The binder covered a mostly helical surface of the CASTOR ACT domain-containing protein from Mycolicibacterium smegmatis, where small, largely nonpolar side chains lay beside a few acidic ones.

Target sequence: MACVQRHLVLLSGVFRIDHVSDETAVGGDDWVAQVRAPEGLTVIRKADSDERWVGLYGDDAHDLDVTGMLAALLGPLADADISVFVDSTFHSDLVLVPEAQKATAVSVLEAAGHTVREADQSGDRANARIDGI

Starting nanobody, numbered sequentially along the chain rather than by an antibody scheme: QVQLQESGGGLVQAGGSLRLSCAASAADFEKFIVGWYRQAPGKERAAAAAAFKKGKTYAADSVKGRFTISRDNAKNTVYLQMNSLKPEDTAVYYCAAIDPRDGGKKYWGQGTQVTVSS

Computed backbone of the complex, before any changes:
């Protein structure tokens, strides 16, 4: 499990996670991800209010069938009692942790052998775009 | 407040072994993530191995199979057994402790030099 080293980008800004029971009530184009679930729509978007999350995105693309890539991140975080919300993408993984646990999460991931760098701070990046370099 | 003191560094020939020790002055030592970082000349300090609570350990790919981390919570001590040493293992080795309950605050030892001659 600990054999896979990941290279992570700490995304700029903060996120929120919403539940929408009627998806016709979703406004705007500022969402980052949506998942249609039996209970309704789960929406990740840039935060402007309470319950804020920070995002870590894998800077190293991987194929869909590669094993252990996400587990290599979640294991250390779980061992340190850090809350996570995960939304994997076609090429990598988006891992959200509470803003209050950001410093701990970064330290824990680095101790487990991963690298974490800050994302580009450009002001023209799209709200729904996840910027990794 | 945590203080860390490394010992066991020195000069060794390639293929040899060393055992590093780190004594910690910490209440609740068993709740800390403890580990070893190293900084080779001209490089950034990087994690070599870490011991999490409940027996979980992590090691960098470059040392996997050669370095073994262990901890003795009764003695507030963490060890690094380094075998099959290579010249590229030459670095200052730092003991570190991370308190996940306190914003991930890191505590560092003073470092101990390991030099591996060819």
């Amino acid at each position: 499990m600990a054999c896979v080293q990941r290279h992570l980008v700490l995304l700029s800004g903060v996120f929120r996670i919403d539940h929408v029971s009627d998806e016709t009530a979703v406004g705007g184009d500022d969402w980052v991800a949506q998942v249609r679930a039996p209970e309704g729509l789960t929406v990740i978007r840039k935060a402007d209010s309470d319950e804020r999350w920070v995002g870590l995105y894998g800077d190293d693309a991987h194929d869909l069938d590669v094993t252990g890539m996400l587990a290599a991140l979640l294991g250390p975080l779980a061992d340190a009692d850090i809350s996570v919300f995960v939304d994997s993408t076609f090429h990598s993984d988006l891992v959200l942790v509470p803003e209050a646990q950001k410093a701990t999460a970064v330290s824990v991931l680095e101790a487990a052998g991963h690298t974490v760098r800050e994302a580009d701070q450009s002001g023209d990046r799209a709200n729904a775009r996840i910027d990794g370099i | 407040q945590v203080q860390l003191q490394e010992s066991g560094g020195g000069l060794v020939q390639a293929g040899g072994s060393l055992r590093l020790s780190c004594a910690a002055s910490a209440a609740d030592f068993e709740k800390f993530i403890v580990g070893w970082y190293r900084q080779a000349p001209g490089k950034e300090r990087a994690a070599a191995a870490a011991a999490f609570k409940k027996g979980k350990t992590y090691a960098a790919d470059s040392v996997k199979g050669r370095f073994t981390i262990s901890r003795d919570n009764a003695k507030n001590t963490v060890y690094l057994q380094m075998n099959s040493l290579k010249p590229e293992d030459t670095a200052v080795y730092y003991c570190a402790a991370i308190d996940p309950r306190d914003g991930g605050k890191k505590y560092w030892g003073q470092g101990t030099q390991v030099t591996v001659s060819s």

At the outset, the binder's CDR2 loop met target P76, D79, D81, V108, A111 and A112, while CDR3 reached target T104, S107 and E110. All structures and outcomes here were computed, and none was confirmed by experiment.

Round 1 combined Y58->R in CDR2 with P100->L in CDR3. Y58 had rested against target P76 and A112 and hydrogen-bonded to D79, while P100 had grazed target A80 and T104. The pair probably impaired binding, as modelled, and was dropped. R58 kept the packing and formed a salt bridge with target D79, and L100 settled against target A80, so the contacts did not explain the decline.

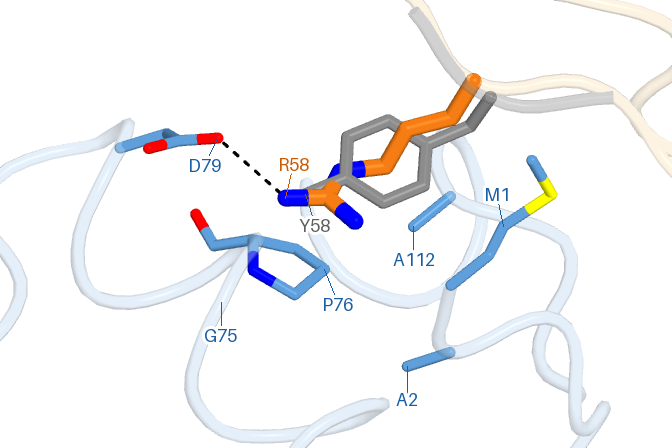
Y58->R is shown near target P76, D79 and A112, with the old side chain gray, the new one orange and target residues blue. The close-ups each come from a single predicted structure, whose polar contacts are dashed; the discussion ignores those that don't recur across predictions.

Round 2 paired K56->R with Y58->H, replacing the CDR2 lysine salt-bridged to target D79 and the tyrosine lying on target P76 and A112. In this variant, the predicted interaction was greatly weakened. The binder could not be placed reliably, and neither replacement could be blamed individually.

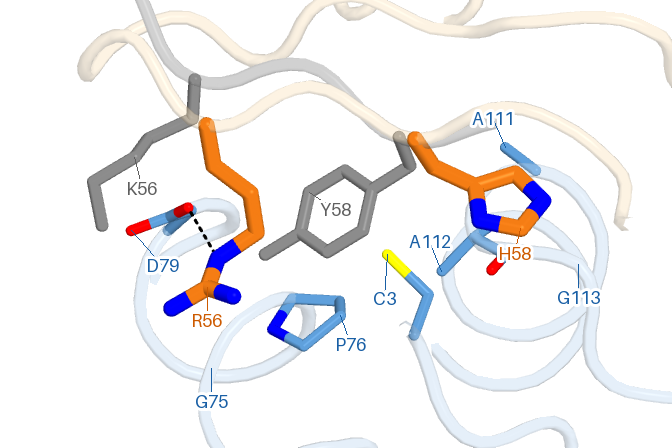
Y58->H and K56->R are shown near target P76, D79 and A112.

Round 3 tried K53->G with P100->L. K53, in CDR2, had formed a salt bridge with target D81, and P100 had skimmed target A80 and T104. This binder was predicted to match the working design, which remained the starting sequence. G53 made no lasting contact and L100 met target A80. Binder K54 took over the bridge to D81, perhaps cushioning the loss.

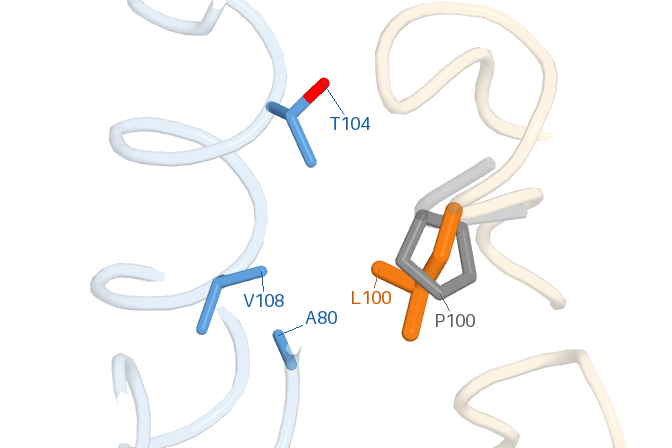
P100->L is shown beside target A80, T104 and V108.

Round 4 made G103->K and K106->L in CDR3. G103 had brushed target A103 and T104, while K106 had leaned on target S107 and paired with E110. The replacements probably reduced predicted binding and were discarded. Both new side chains made only glancing contact, and the binder shifted, losing the K53 bridge to target D81 and the hold of Y58 on target P76 and D79. Removing the charge pair with E110 may have contributed.

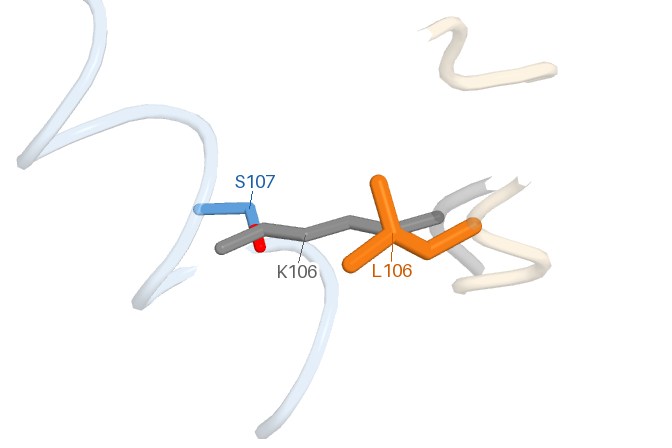
K106->L is shown at target S107, with the old binder laid onto the new pose.

Round 5 tested P100->L alone, replacing the proline that just reached target A80 and T104. In this variant, the modelled interaction was strengthened, and it became the working design. L100 packed against target A80, and binder G103 gained a hydrogen bond to target T104, backbone to backbone. Leucine's longer nonpolar side chain and freer backbone plausibly helped. In hindsight, Y58->R and K53->G had apparently masked this benefit.

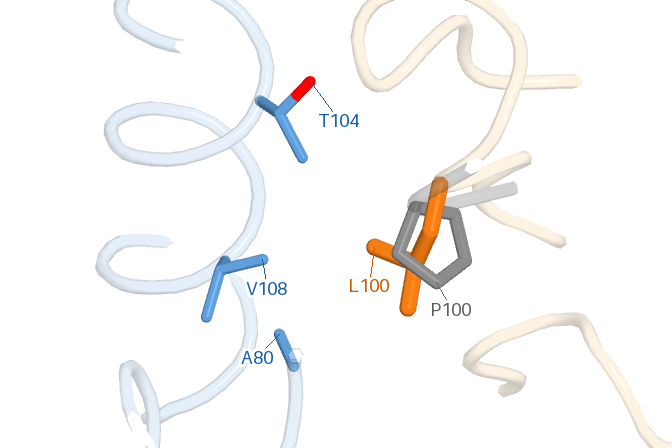
P100->L is shown among target A80, T104 and V108.

Round 6 introduced I98->S in CDR3, where the isoleucine had pressed against target S107. The binder with serine was predicted to fall far short of the working design. No dependable arrangement of the complex emerged. Nonpolar bulk here may have supported either the interface or the shape of the loop.

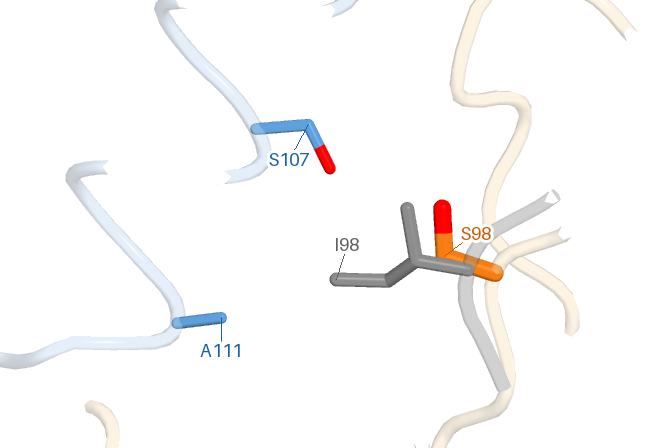
I98->S is shown near target S107 and A111.

Round 7 made Y58->K, exchanging the tyrosine that touched target P76, D79 and A112. By the prediction, this probably impaired binding severely, and the binder's position became uncertain. Together with round 1, it suggested that a flexible, positively charged chain was a poor substitute for the ring, even near an aspartate.

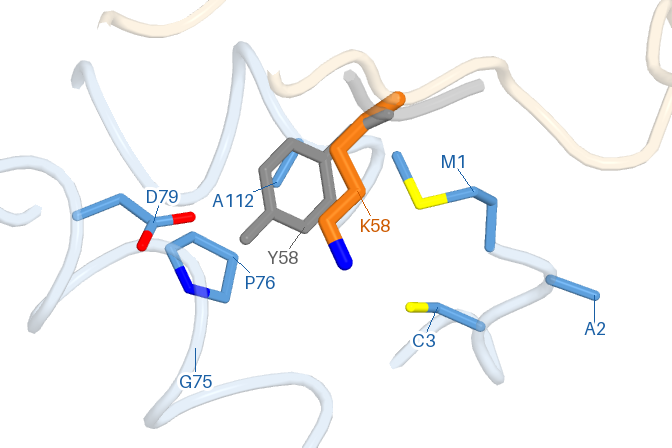
Y58->K is shown with target P76, D79 and A112.

Round 8 tried K56->P at the lysine that lay along target D79 and paired with its charge. In this variant, the computed interaction was weakened. P56 scarcely reached D79. Although binder L100 gained contact with target T104, I98 left target S107 and G103 lost its backbone bond. Proline likely offered too little surface to make up for the salt bridge.

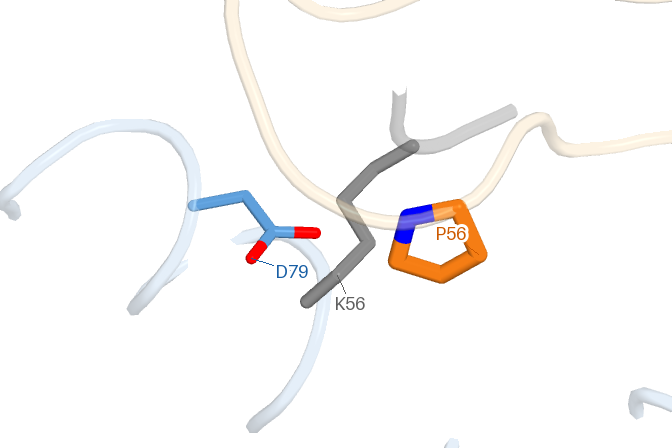
K56->P is shown beside target D79.

Round 9 made G103->S at the glycine whose backbone bonded to that of target T104. This binder was expected to equal the working design and was not adopted. S103 still made a backbone hydrogen bond to T104, suggesting that the side chain mattered little.

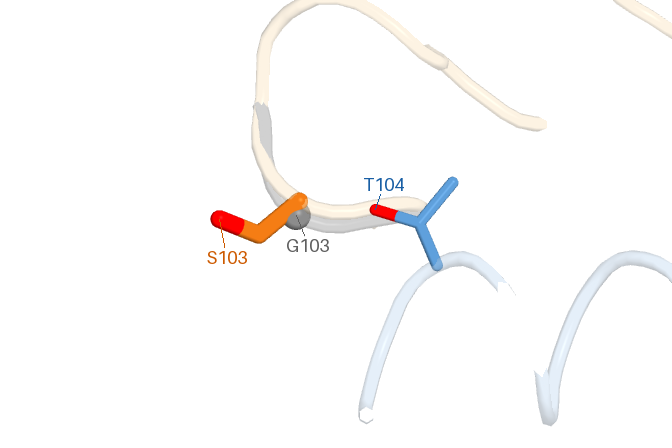
G103->S is shown next to target T104.

Round 10 introduced K56->Y, again replacing the lysine that packed and paired with target D79. The replacement probably improved binding in the model and was carried forward. Y56 spread over target G75, P76 and D79 and bonded to D79 through its backbone. Binder I33 gained target V108 and A111, F52 traded V108 for A111, and binder A47 and A50 lost their packing on A111. A broad ring on the shallow glycine and proline surface seemed worth more than the salt bridge.

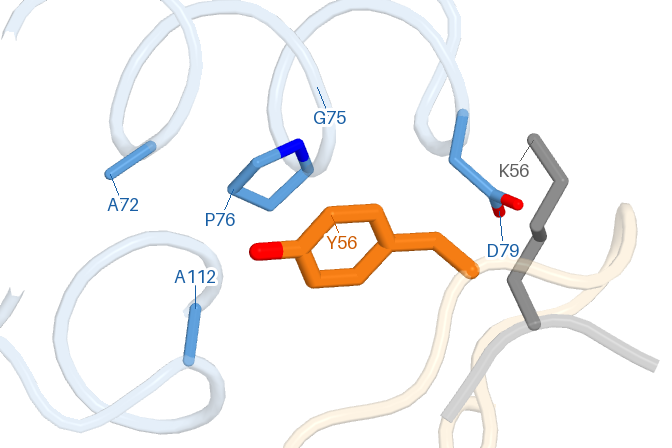
K56->Y is shown with target G75, P76 and D79.

Round 11 tested G103->P, where the glycine now only skirted target A103, T104 and S107. In this variant, the predicted interaction was preserved, and the glycine stayed. P103 rested on target A103 and T104 and made a backbone bond to S107. Binder L100 moved from target A80 to V108, and binder K53 also left A80, so gains and losses may have cancelled.

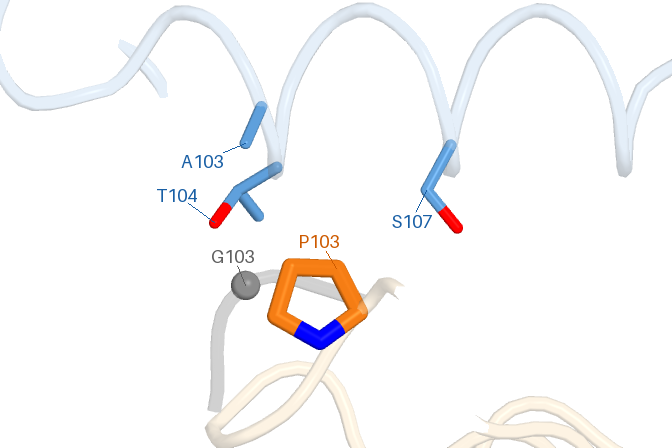
G103->P is shown near target A103, T104 and S107.

Round 12 made F52->I in CDR2, where the ring had spanned target P76, D79, A111 and A112. The binder with isoleucine was predicted to underperform the working design. Of those partners, I52 retained only D79. The branched side chain, though still hydrophobic, presumably lacked the reach to connect both target helices.

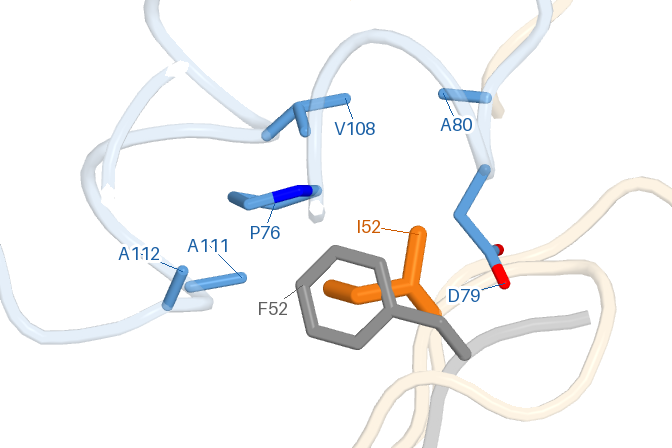
F52->I is shown among target P76, D79, A111 and A112.

Round 13 tried Y58->Q, with the tyrosine by then lying against target A112 and G113. This probably hurt binding, according to the model. Q58 hydrogen-bonded to the backbone of A112, but the binder shifted. Despite some new contacts elsewhere, I33 lost target V108 and A111, and F52 also lost A111. A polar bond apparently could not seat the binder as the ring had.

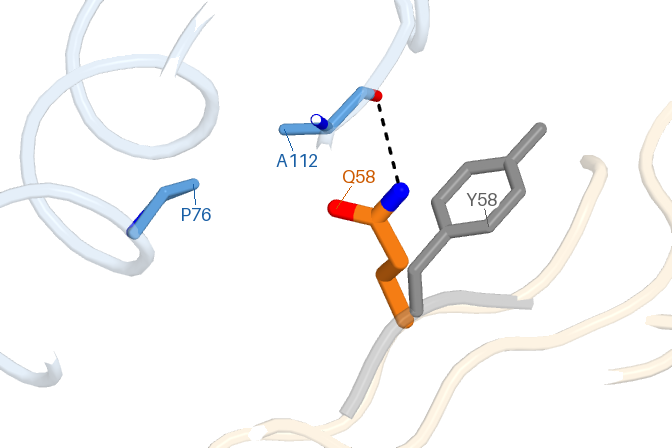
Y58->Q is shown at target P76 and A112, with the old binder laid onto the new pose.

Round 14 introduced K53->I. The lysine had touched target A80, bridged to D81 and bonded through its backbone to D79. In this variant, the modelled interaction held about level, and the working design was unchanged. I53 kept the backbone bond and packed against D79, implying that this particular positive charge was dispensable.

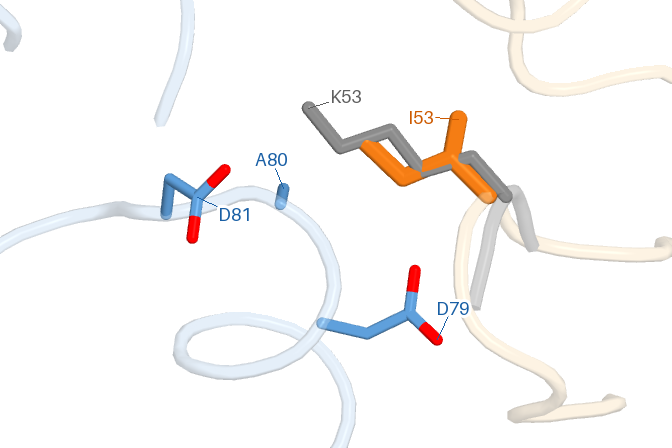
K53->I is shown beside target D79, A80 and D81.

Round 15 made Y56->V at the ring covering target G75, P76 and D79. The binder with valine trailed the working design in predicted binding. V56 reached only D79, and the packing around target V108 and A111 reverted to its earlier pattern. This supported the idea that the ring's breadth underlay the gain in round 10.

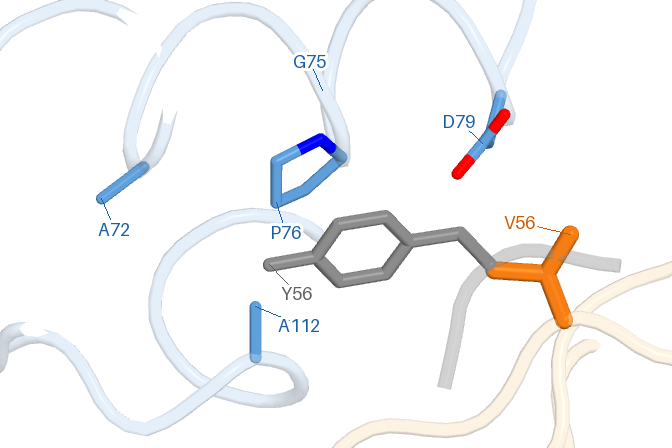
Y56->V is shown near target G75, P76 and D79.

Round 16 combined K31->D in CDR1 with A50->N in CDR2. K31 had made no consistent target contact, and A50 had only brushed target A111. The pair probably enhanced binding, as computed, and both entered the working design. N50 hydrogen-bonded to the backbone of A111, D31 stayed unengaged, and binder K53 lost its packing on target A80. The new bond was the likelier cause, although neither replacement was tested alone.

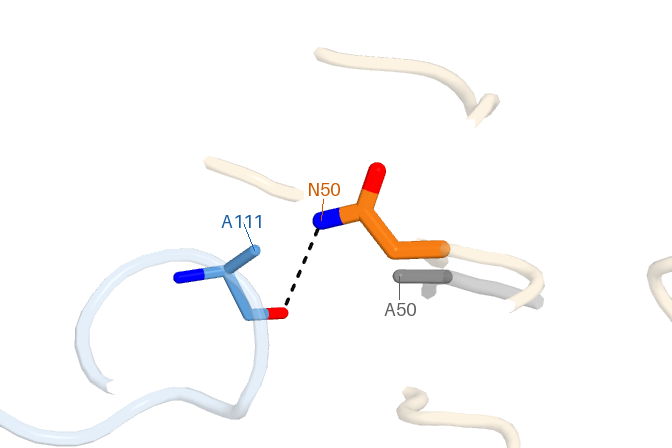
A50->N is shown next to target A111.

Round 17 paired F52->G with Y56->K. F52 had contacted target P76, D79, A111 and A112, and Y56 had covered target G75, P76 and D79. In this variant, the predicted interaction was sharply weakened. G52 hardly met D79, while K56 held G75 and D79 but not P76. Removing both rings likely stripped away much of the central packing, with the share of each unresolved.

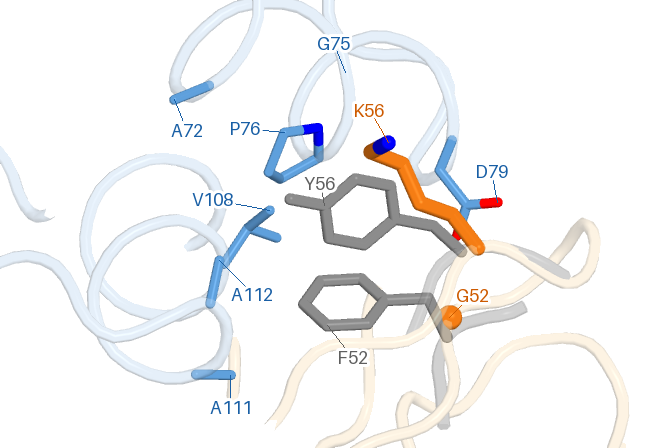
Y56->K and F52->G are shown with target G75, P76, D79, A111 and A112.

Round 18 made Y58->F and I98->L. Y58 had rested on target A112 and G113, and I98 had lightly touched target S107 and A111. This binder was predicted to match the working design and was not kept. F58 preserved the packing and added target C3, L98 stayed peripheral, and binder G103 gained a backbone bond to S107. At this stage, the ring at position 58 appeared to matter more than its hydroxyl.

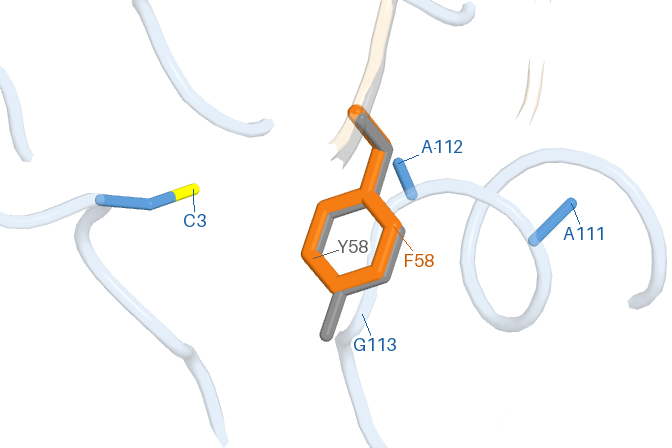
Y58->F is shown beside target C3, A112 and G113.

The best design overall came from round 16. It carried K31->D, A50->N, K56->Y and P100->L, had a confidently modelled interface, and was predicted to bind far better than the starting nanobody.

Final sequence: QVQLQESGGGLVQAGGSLRLSCAASAADFEDFIVGWYRQAPGKERAAAANAFKKGYTYAADSVKGRFTISRDNAKNTVYLQMNSLKPEDTAVYYCAAIDLRDGGKKYWGQGTQVTVSS

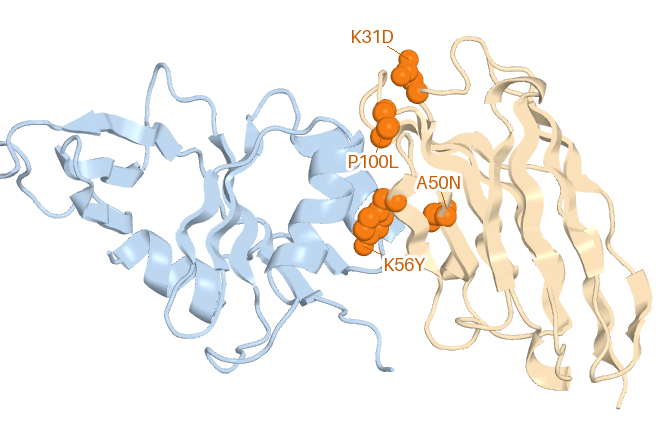
The whole final complex is shown with the target pale blue, the binder pale orange and the side chains that differ from the start as orange spheres.

The predictions favored an aromatic CDR2 laid over the target's small side chains: F52 spanning target P76, A111 and A112, Y56 covering target G75 and P76, and tyrosine or phenylalanine at position 58 against target A112 and G113. Around these rings, the backbone of binder residues 53 to 56 bonded to target D79, and K53 and K54 paired with target D81, though the charge at 53 could be spared. Binder I33 lay on target V108 and A111, and N50, favored together with D31, bonded to the backbone of A111.

In CDR3, the predictions favored leucine at position 100 against target A80 and a bulky nonpolar residue at 98, while position 103 tolerated serine or proline. They disfavored serine at 98, the combination of G103->K and K106->L, and above all trading the CDR2 rings for small, branched or flexible polar side chains, even where a new salt bridge or hydrogen bond formed.